Fitting a nanobody to ZapA

How do you grip a surface where greasy patches lie among charges of both signs? That is the problem posed by this site on the cell division protein ZapA from Clostridia. A helix mixes hydrocarbon side chains with acids, bases and an amide, and the neighbouring strands add more charge.

Here is the target: MMKNIIVEIAGREYQLKTDEDAEYVRELANIVTVKVLEIKRDSGASALDCATMAALDFADRYCKEMLNKKKPSTKKQATAQTQTEPTKLL

And here is our starting nanobody: QVQLQESGGGLVQPGGSLRLSCAASGFLSSYKYMYWVRQAPEKGLEWVSTIEVSSGSPYYKDSVKGRFTVSRDNAKNTLYLQMNSLKPEDAAQYYCATSEYDGDRLEFYRGQGTQVTVSS

This is the structural model for those sequences.
């Protein structure tokens, strides 16, 4: 059953229609929020630019995870960032 | 402006426990959410736990569910993280954090952190 839930992502509230478990969606919201805040700390960029760069970072992780499933070797990967991120998107 | 100070870190053996505290200089009730995040050397910030300040409702990263408990005491402006059954992968600098968004500016507030080391 589709339902409306309210989640906060990086200081803004969003009303989402979903049939997913609310706890799962809030977990996703928290993961995104921390990435956006990390980018804000490291770049000082606008909220929009930080969210866009966070989306790019998640897209990179997704694409790399898809490549990793296609071969047996594993890249030595750290999280994306300006300093200690394993993915150098910042 | 929020000032946050973490404490309670230390060295423990695998399976051990620690209780972290986060003292805030302002009113916790002025924020909807407070976060525990952590950072291991040469890694990015990792979300650990969130608490909705008004209700006390907690949220946890999957890998810490059942082992960590977040709570707050609004009267003391203090956030807590009880960490049980600690594992080597939990070793990190731990920060309490919050954000503020005024429709134009996003601000990230965190303390200086407290170190958690897990080793035999």

Numbering runs sequentially along each chain, with no antibody scheme. Every structure and outcome I describe is computed, not measured. Each design makes its swaps in the current lead, the best binder so far.

We begin with Y35L and F108I. The binder's Y35, in CDR1, rests against target T33, and F108, in CDR3, against target L37 and R41. I'd call the pair neutral for predicted binding. The leucine only grazes the helix, while the isoleucine meets target L37 and K40. Neither ring seems essential, but we keep the starting design.

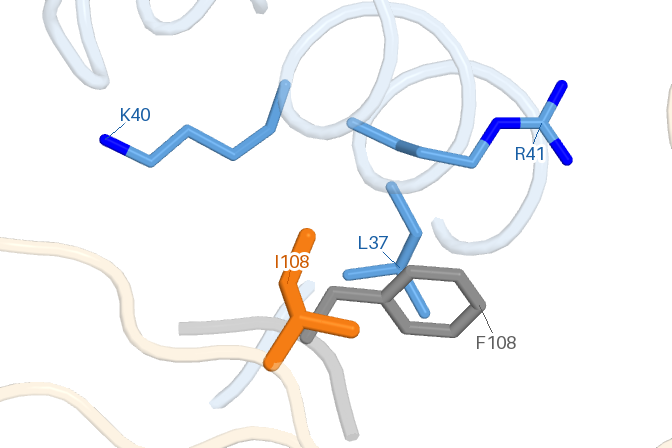
F108I beside target L37, K40 and R41, with the old side chain gray, the new one orange and target residues blue. Here and below, any dashes link polar atoms that lie close in one sampled model; the text follows the consensus of the predictions, so the two can differ.

Next is T50Y, in CDR2, where the threonine hydrogen bonds to target N30. The model suggests that this leaves affinity far lower than before. No reliable pose emerges, so crowding by the ring is only a guess.

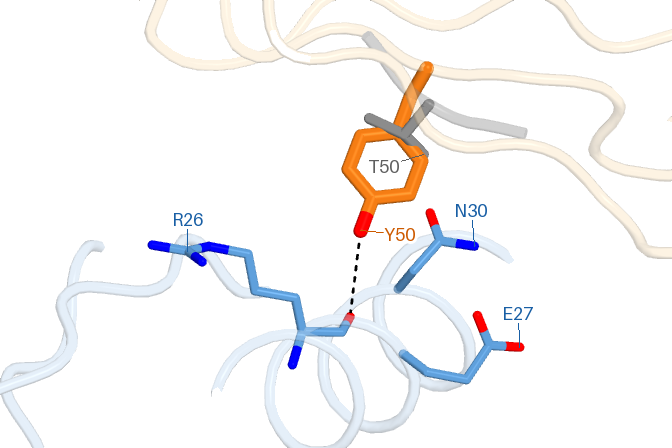
T50Y with target R26, E27 and N30.

T50V replaces that same hydrogen-bonding threonine with a side chain of similar shape. Scoring it suggests far poorer binding. The pose is again uncertain, but valine lacks the hydroxyl, so target N30 probably needs a polar partner.

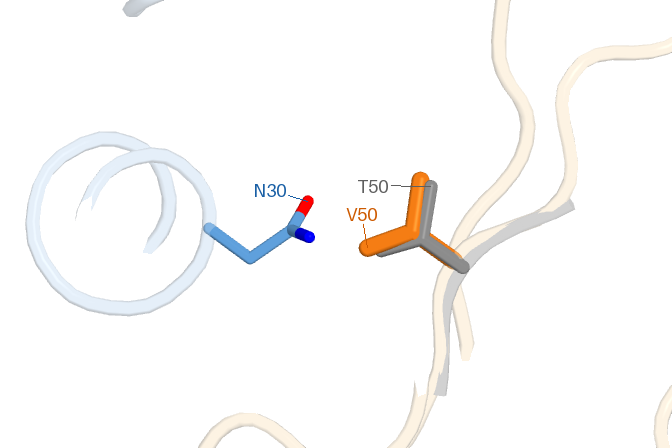
T50V, laid onto the earlier design's pose, with target N30.

T50Q offers target N30 a longer side chain, with an amide in place of the hydroxyl. I'd call it a big winner for predicted binding, and it becomes the current lead. Glutamine keeps the hydrogen bond and also nestles against N30, while binder Q39 gains a hydrogen bond to target R41. The extra reach plausibly lets the two amides meet more comfortably.

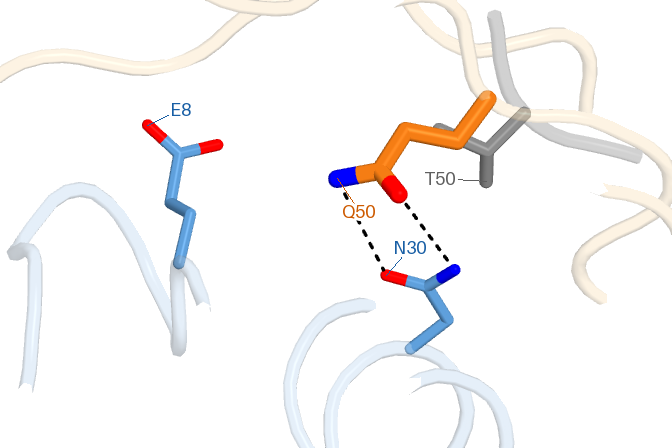
T50Q with target E8 and N30.

Now take L28I with Q50T. Binder L28, in CDR1, has no lasting target contact, while Q50 holds target N30. The model suggests that affinity falls. I28 stays out of contact, and threonine keeps the hydrogen bond but loses the packing. Given the previous design, I suspect the reversal at 50.

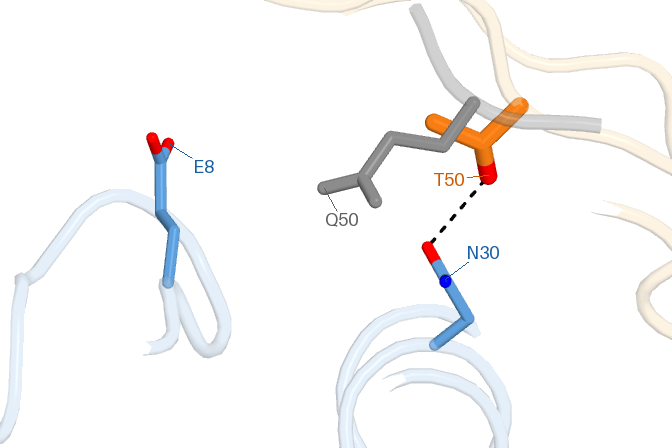
Q50T with target E8 and N30.

S99I changes a CDR3 serine that, in the current lead, hydrogen bonds to the backbone of target G11. Scoring it suggests better binding, so we carry it forward with Q50. Isoleucine lies against target G11 and L37, and binder D104 gains a backbone hydrogen bond with target A47. A nonpolar side chain seems to suit this spot between loop and helix.

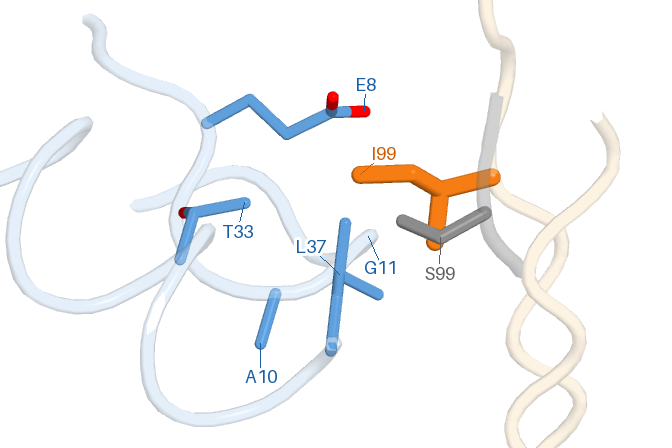
S99I with target A10, G11, T33 and L37.

F108Y adds a hydroxyl to the ring that sits on target L37. I'd call it a loser for predicted binding. Tyrosine touches the same leucine, so the contacts don't explain the drop, though a hydroxyl may be costly beside hydrocarbon.

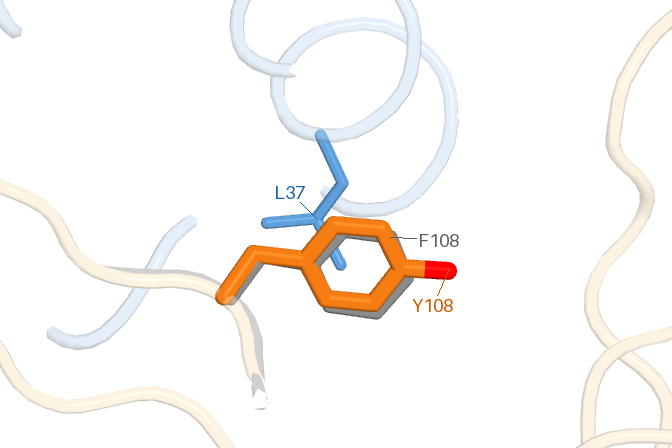
F108Y with target L37.

Consider Y33F with Y59R. Binder Y33, in CDR1, leans on target E8 and E13 and hydrogen bonds to the latter; Y59, in CDR2, lies against target R26. The model suggests much lower affinity. Phenylalanine retains only the E8 contact. Arginine forms a salt bridge with target E23 but brings positive charge beside R26, and binder Q50 loses its hydrogen bond to target N30. Either swap could be responsible.

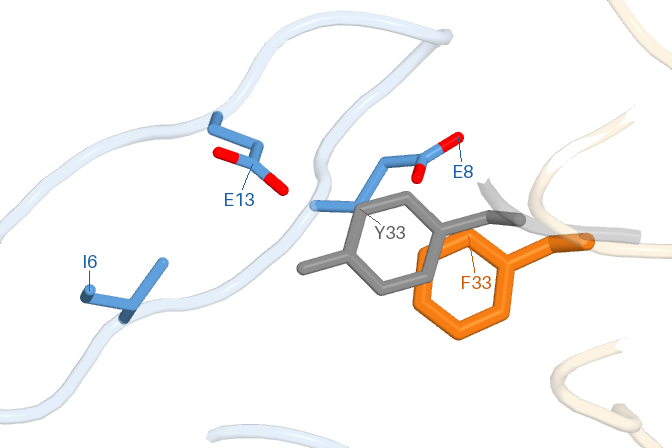
Y33F with target I6, E8 and E13.

I99L and Y101Q both fall in CDR3, where I99 touches target G11 and L37, and Y101 covers target G11, R12 and A47. Scoring the pair suggests essentially unchanged binding, so neither is kept. Both replacements preserve those contacts, with leucine also reaching target A10 and T33, and glutamine bonding to the A10 backbone. Extra contacts need not mean improvement.

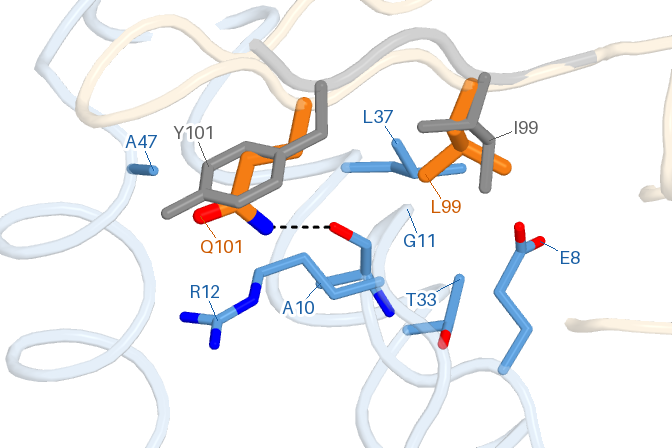
I99L and Y101Q with target A10, G11, R12, T33, L37 and A47.

Y33E puts an acid where the tyrosine meets target E8 and E13. I'd call it a heavy loser for predicted binding. The binder cannot be placed with confidence, but repulsion among the glutamates is a reasonable suspicion.

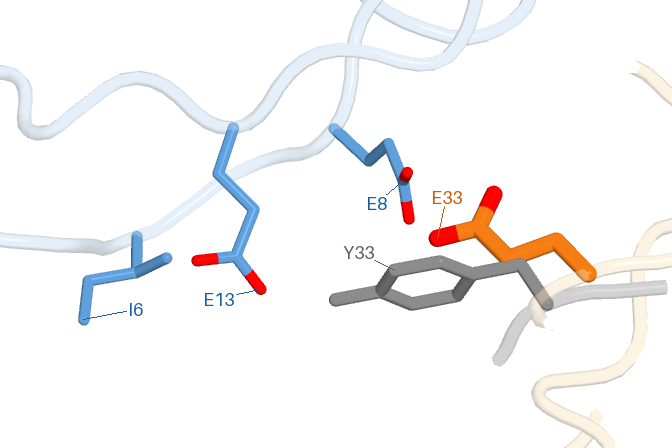
Y33E with target I6, E8 and E13.

Y33K offers those target glutamates a positive charge, while F108V shrinks the side chain on target L37. The model suggests that affinity ends up far lower. Without a trustworthy pose or a separate test of each swap, I can't divide the blame, but opposite charge is evidently no guarantee.

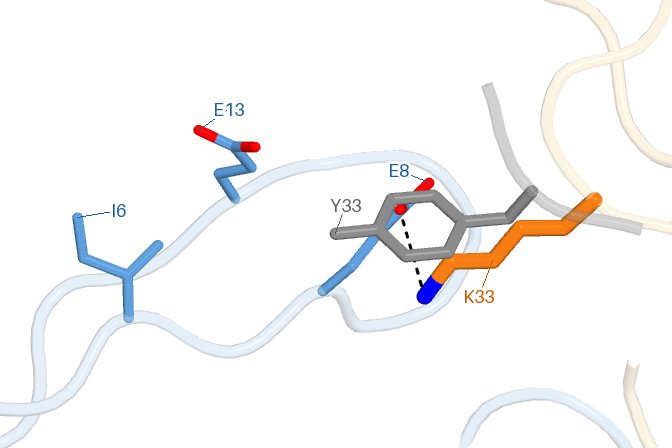
Y33K with target I6, E8 and E13.

Y33I trades the same tyrosine, on target E8 and E13, for a branched hydrocarbon. Scoring it suggests much poorer binding. Isoleucine touches only E8, and binder W47 loses contact with target E27 and I31. I infer that greasiness alone cannot replace tyrosine's flat ring and polar tip.

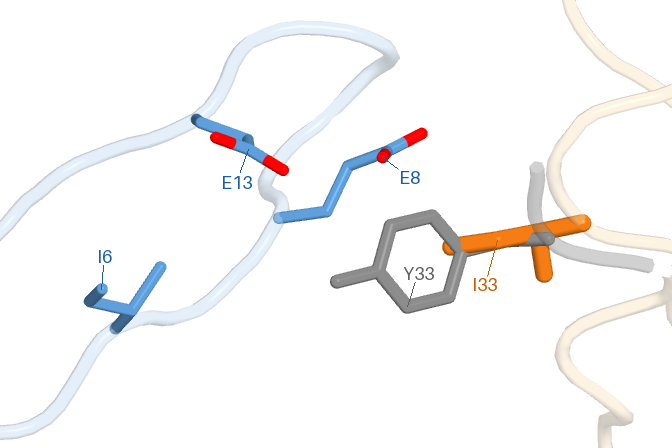
Y33I with target I6, E8 and E13.

L106G removes a CDR3 side chain that presses on target K40 and A47, at a residue that also makes a backbone hydrogen bond to K40. I'd expect this one to lose a great deal of affinity. Glycine merely brushes target L37 and K40, and binder Y101 and D104 both let go of A47. A new salt bridge from binder E107 to K40 doesn't compensate. The leucine probably steadies the whole loop.

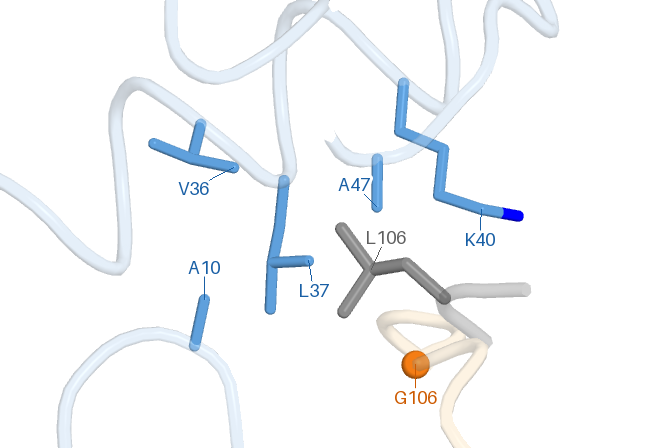
L106G with target L37, K40 and A47.

F108A cuts the ring on target L37 back to a methyl group. The model suggests that affinity stays about where it was, and the current lead stands. Alanine touches target K40 instead, another sign that the ring is dispensable.

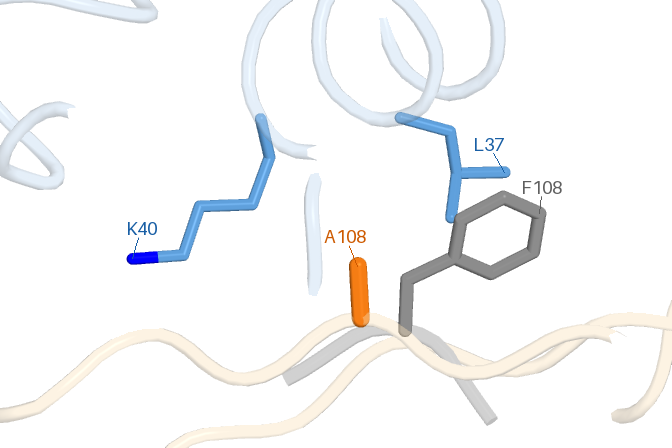
F108A with target L37 and K40.

D104W puts a large ring in CDR3, where the aspartate's backbone pairs with that of target A47. Scoring it suggests little change in binding, and we leave it behind. Tryptophan hardly reaches A47 and the hydrogen bond disappears, so that bond probably contributes little.

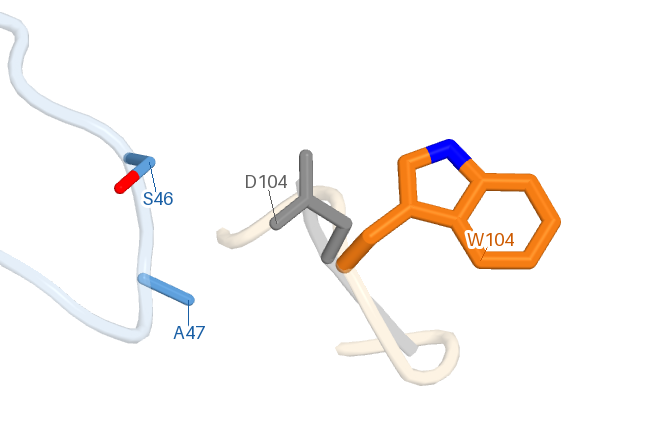
D104W with target S46 and A47.

Q50K replaces the amide bonded to target N30 with a charged amine. I'd call it a major loser for predicted binding. Yet lysine still bonds to N30 and adds a salt bridge with target E8, so its own contacts don't explain this. Perhaps the cost lies nearby: binder E52 now sits close to the like-charged target E13, and binder Y33 no longer rests against that residue.

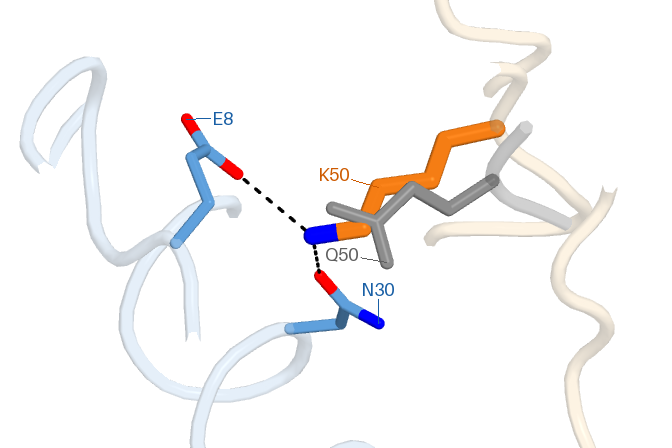
Q50K with target E8 and N30.

I99A with F108A trims two side chains that share target L37, the isoleucine also touching target G11. The model suggests higher affinity than before, and this becomes the current lead. Both alanines contact L37, binder A108 also meets target K40, and binder L106 settles onto L37. Less bulk may let CDR3 fit more closely. F108A alone is neutral, which points to I99A or the combination, but I99A is never tested by itself.

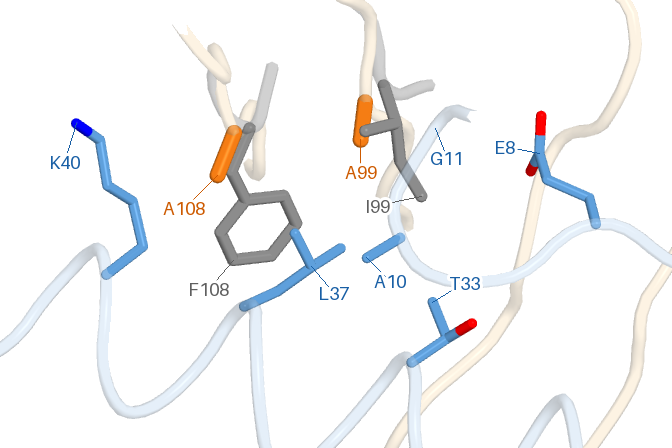
I99A and F108A with target G11, L37 and K40.

Y59E exchanges the ring lying against target R26 for an acid. Scoring it suggests far poorer binding. The glutamate hydrogen bonds to target N30 instead of pairing with R26, while binder W47 and L45 lose some of their helix contacts. That arginine seems better served by a broad ring than by an opposite charge.

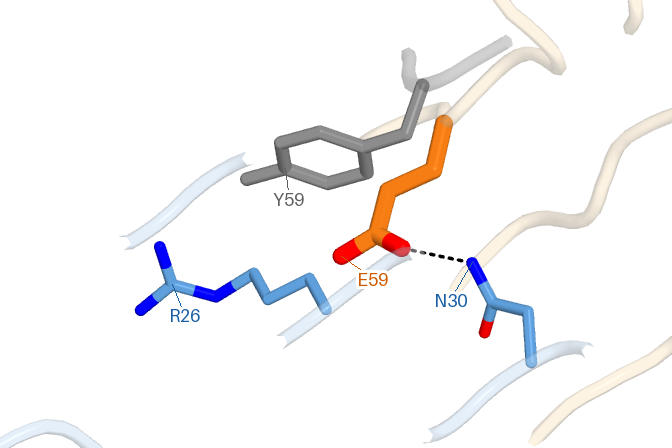
Y59E with target R26 and N30.

The best design overall therefore carries T50Q, S99A and F108A, and is predicted to bind far better than the start. Here is its sequence: QVQLQESGGGLVQPGGSLRLSCAASGFLSSYKYMYWVRQAPEKGLEWVSQIEVSSGSPYYKDSVKGRFTVSRDNAKNTLYLQMNSLKPEDAAQYYCATAEYDGDRLEAYRGQGTQVTVSS

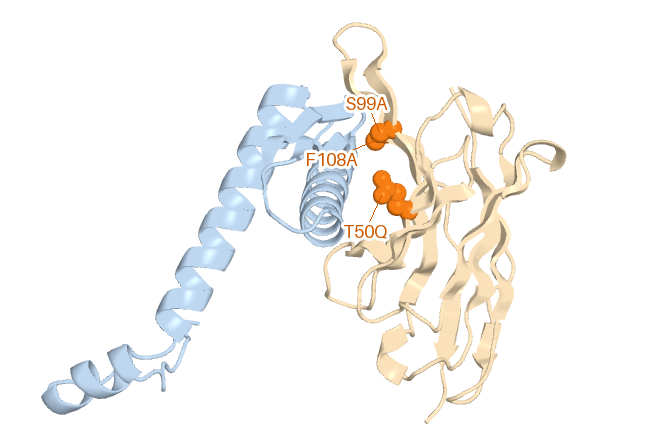
The whole final complex, with the target pale blue, the binder pale orange and the side chains that differ from the start as orange spheres.

So what does this target want? The predictions favor a neutral amide at binder position 50, long enough to reach target N30 comfortably. They favor tyrosine at 33 against target E8, tyrosine at 59 against target R26, and leucine at 106 among target L37, K40 and A47. At binder positions 99 and 108, small nonpolar side chains do best when introduced together, while 101 and 104 appear more forgiving. The binder's L45 and W47 lie along the helix, and its K32 and K65 form salt bridges with target E13 and E23, though no swap tests them.

The predictions argue against valine, tyrosine or lysine at binder position 50, against giving up the tyrosines at 33 and 59, and against glycine at 106 or tyrosine at 108. They also warn against adding a charge just because its opposite is nearby: on this surface, they favor a close fit over a new salt bridge.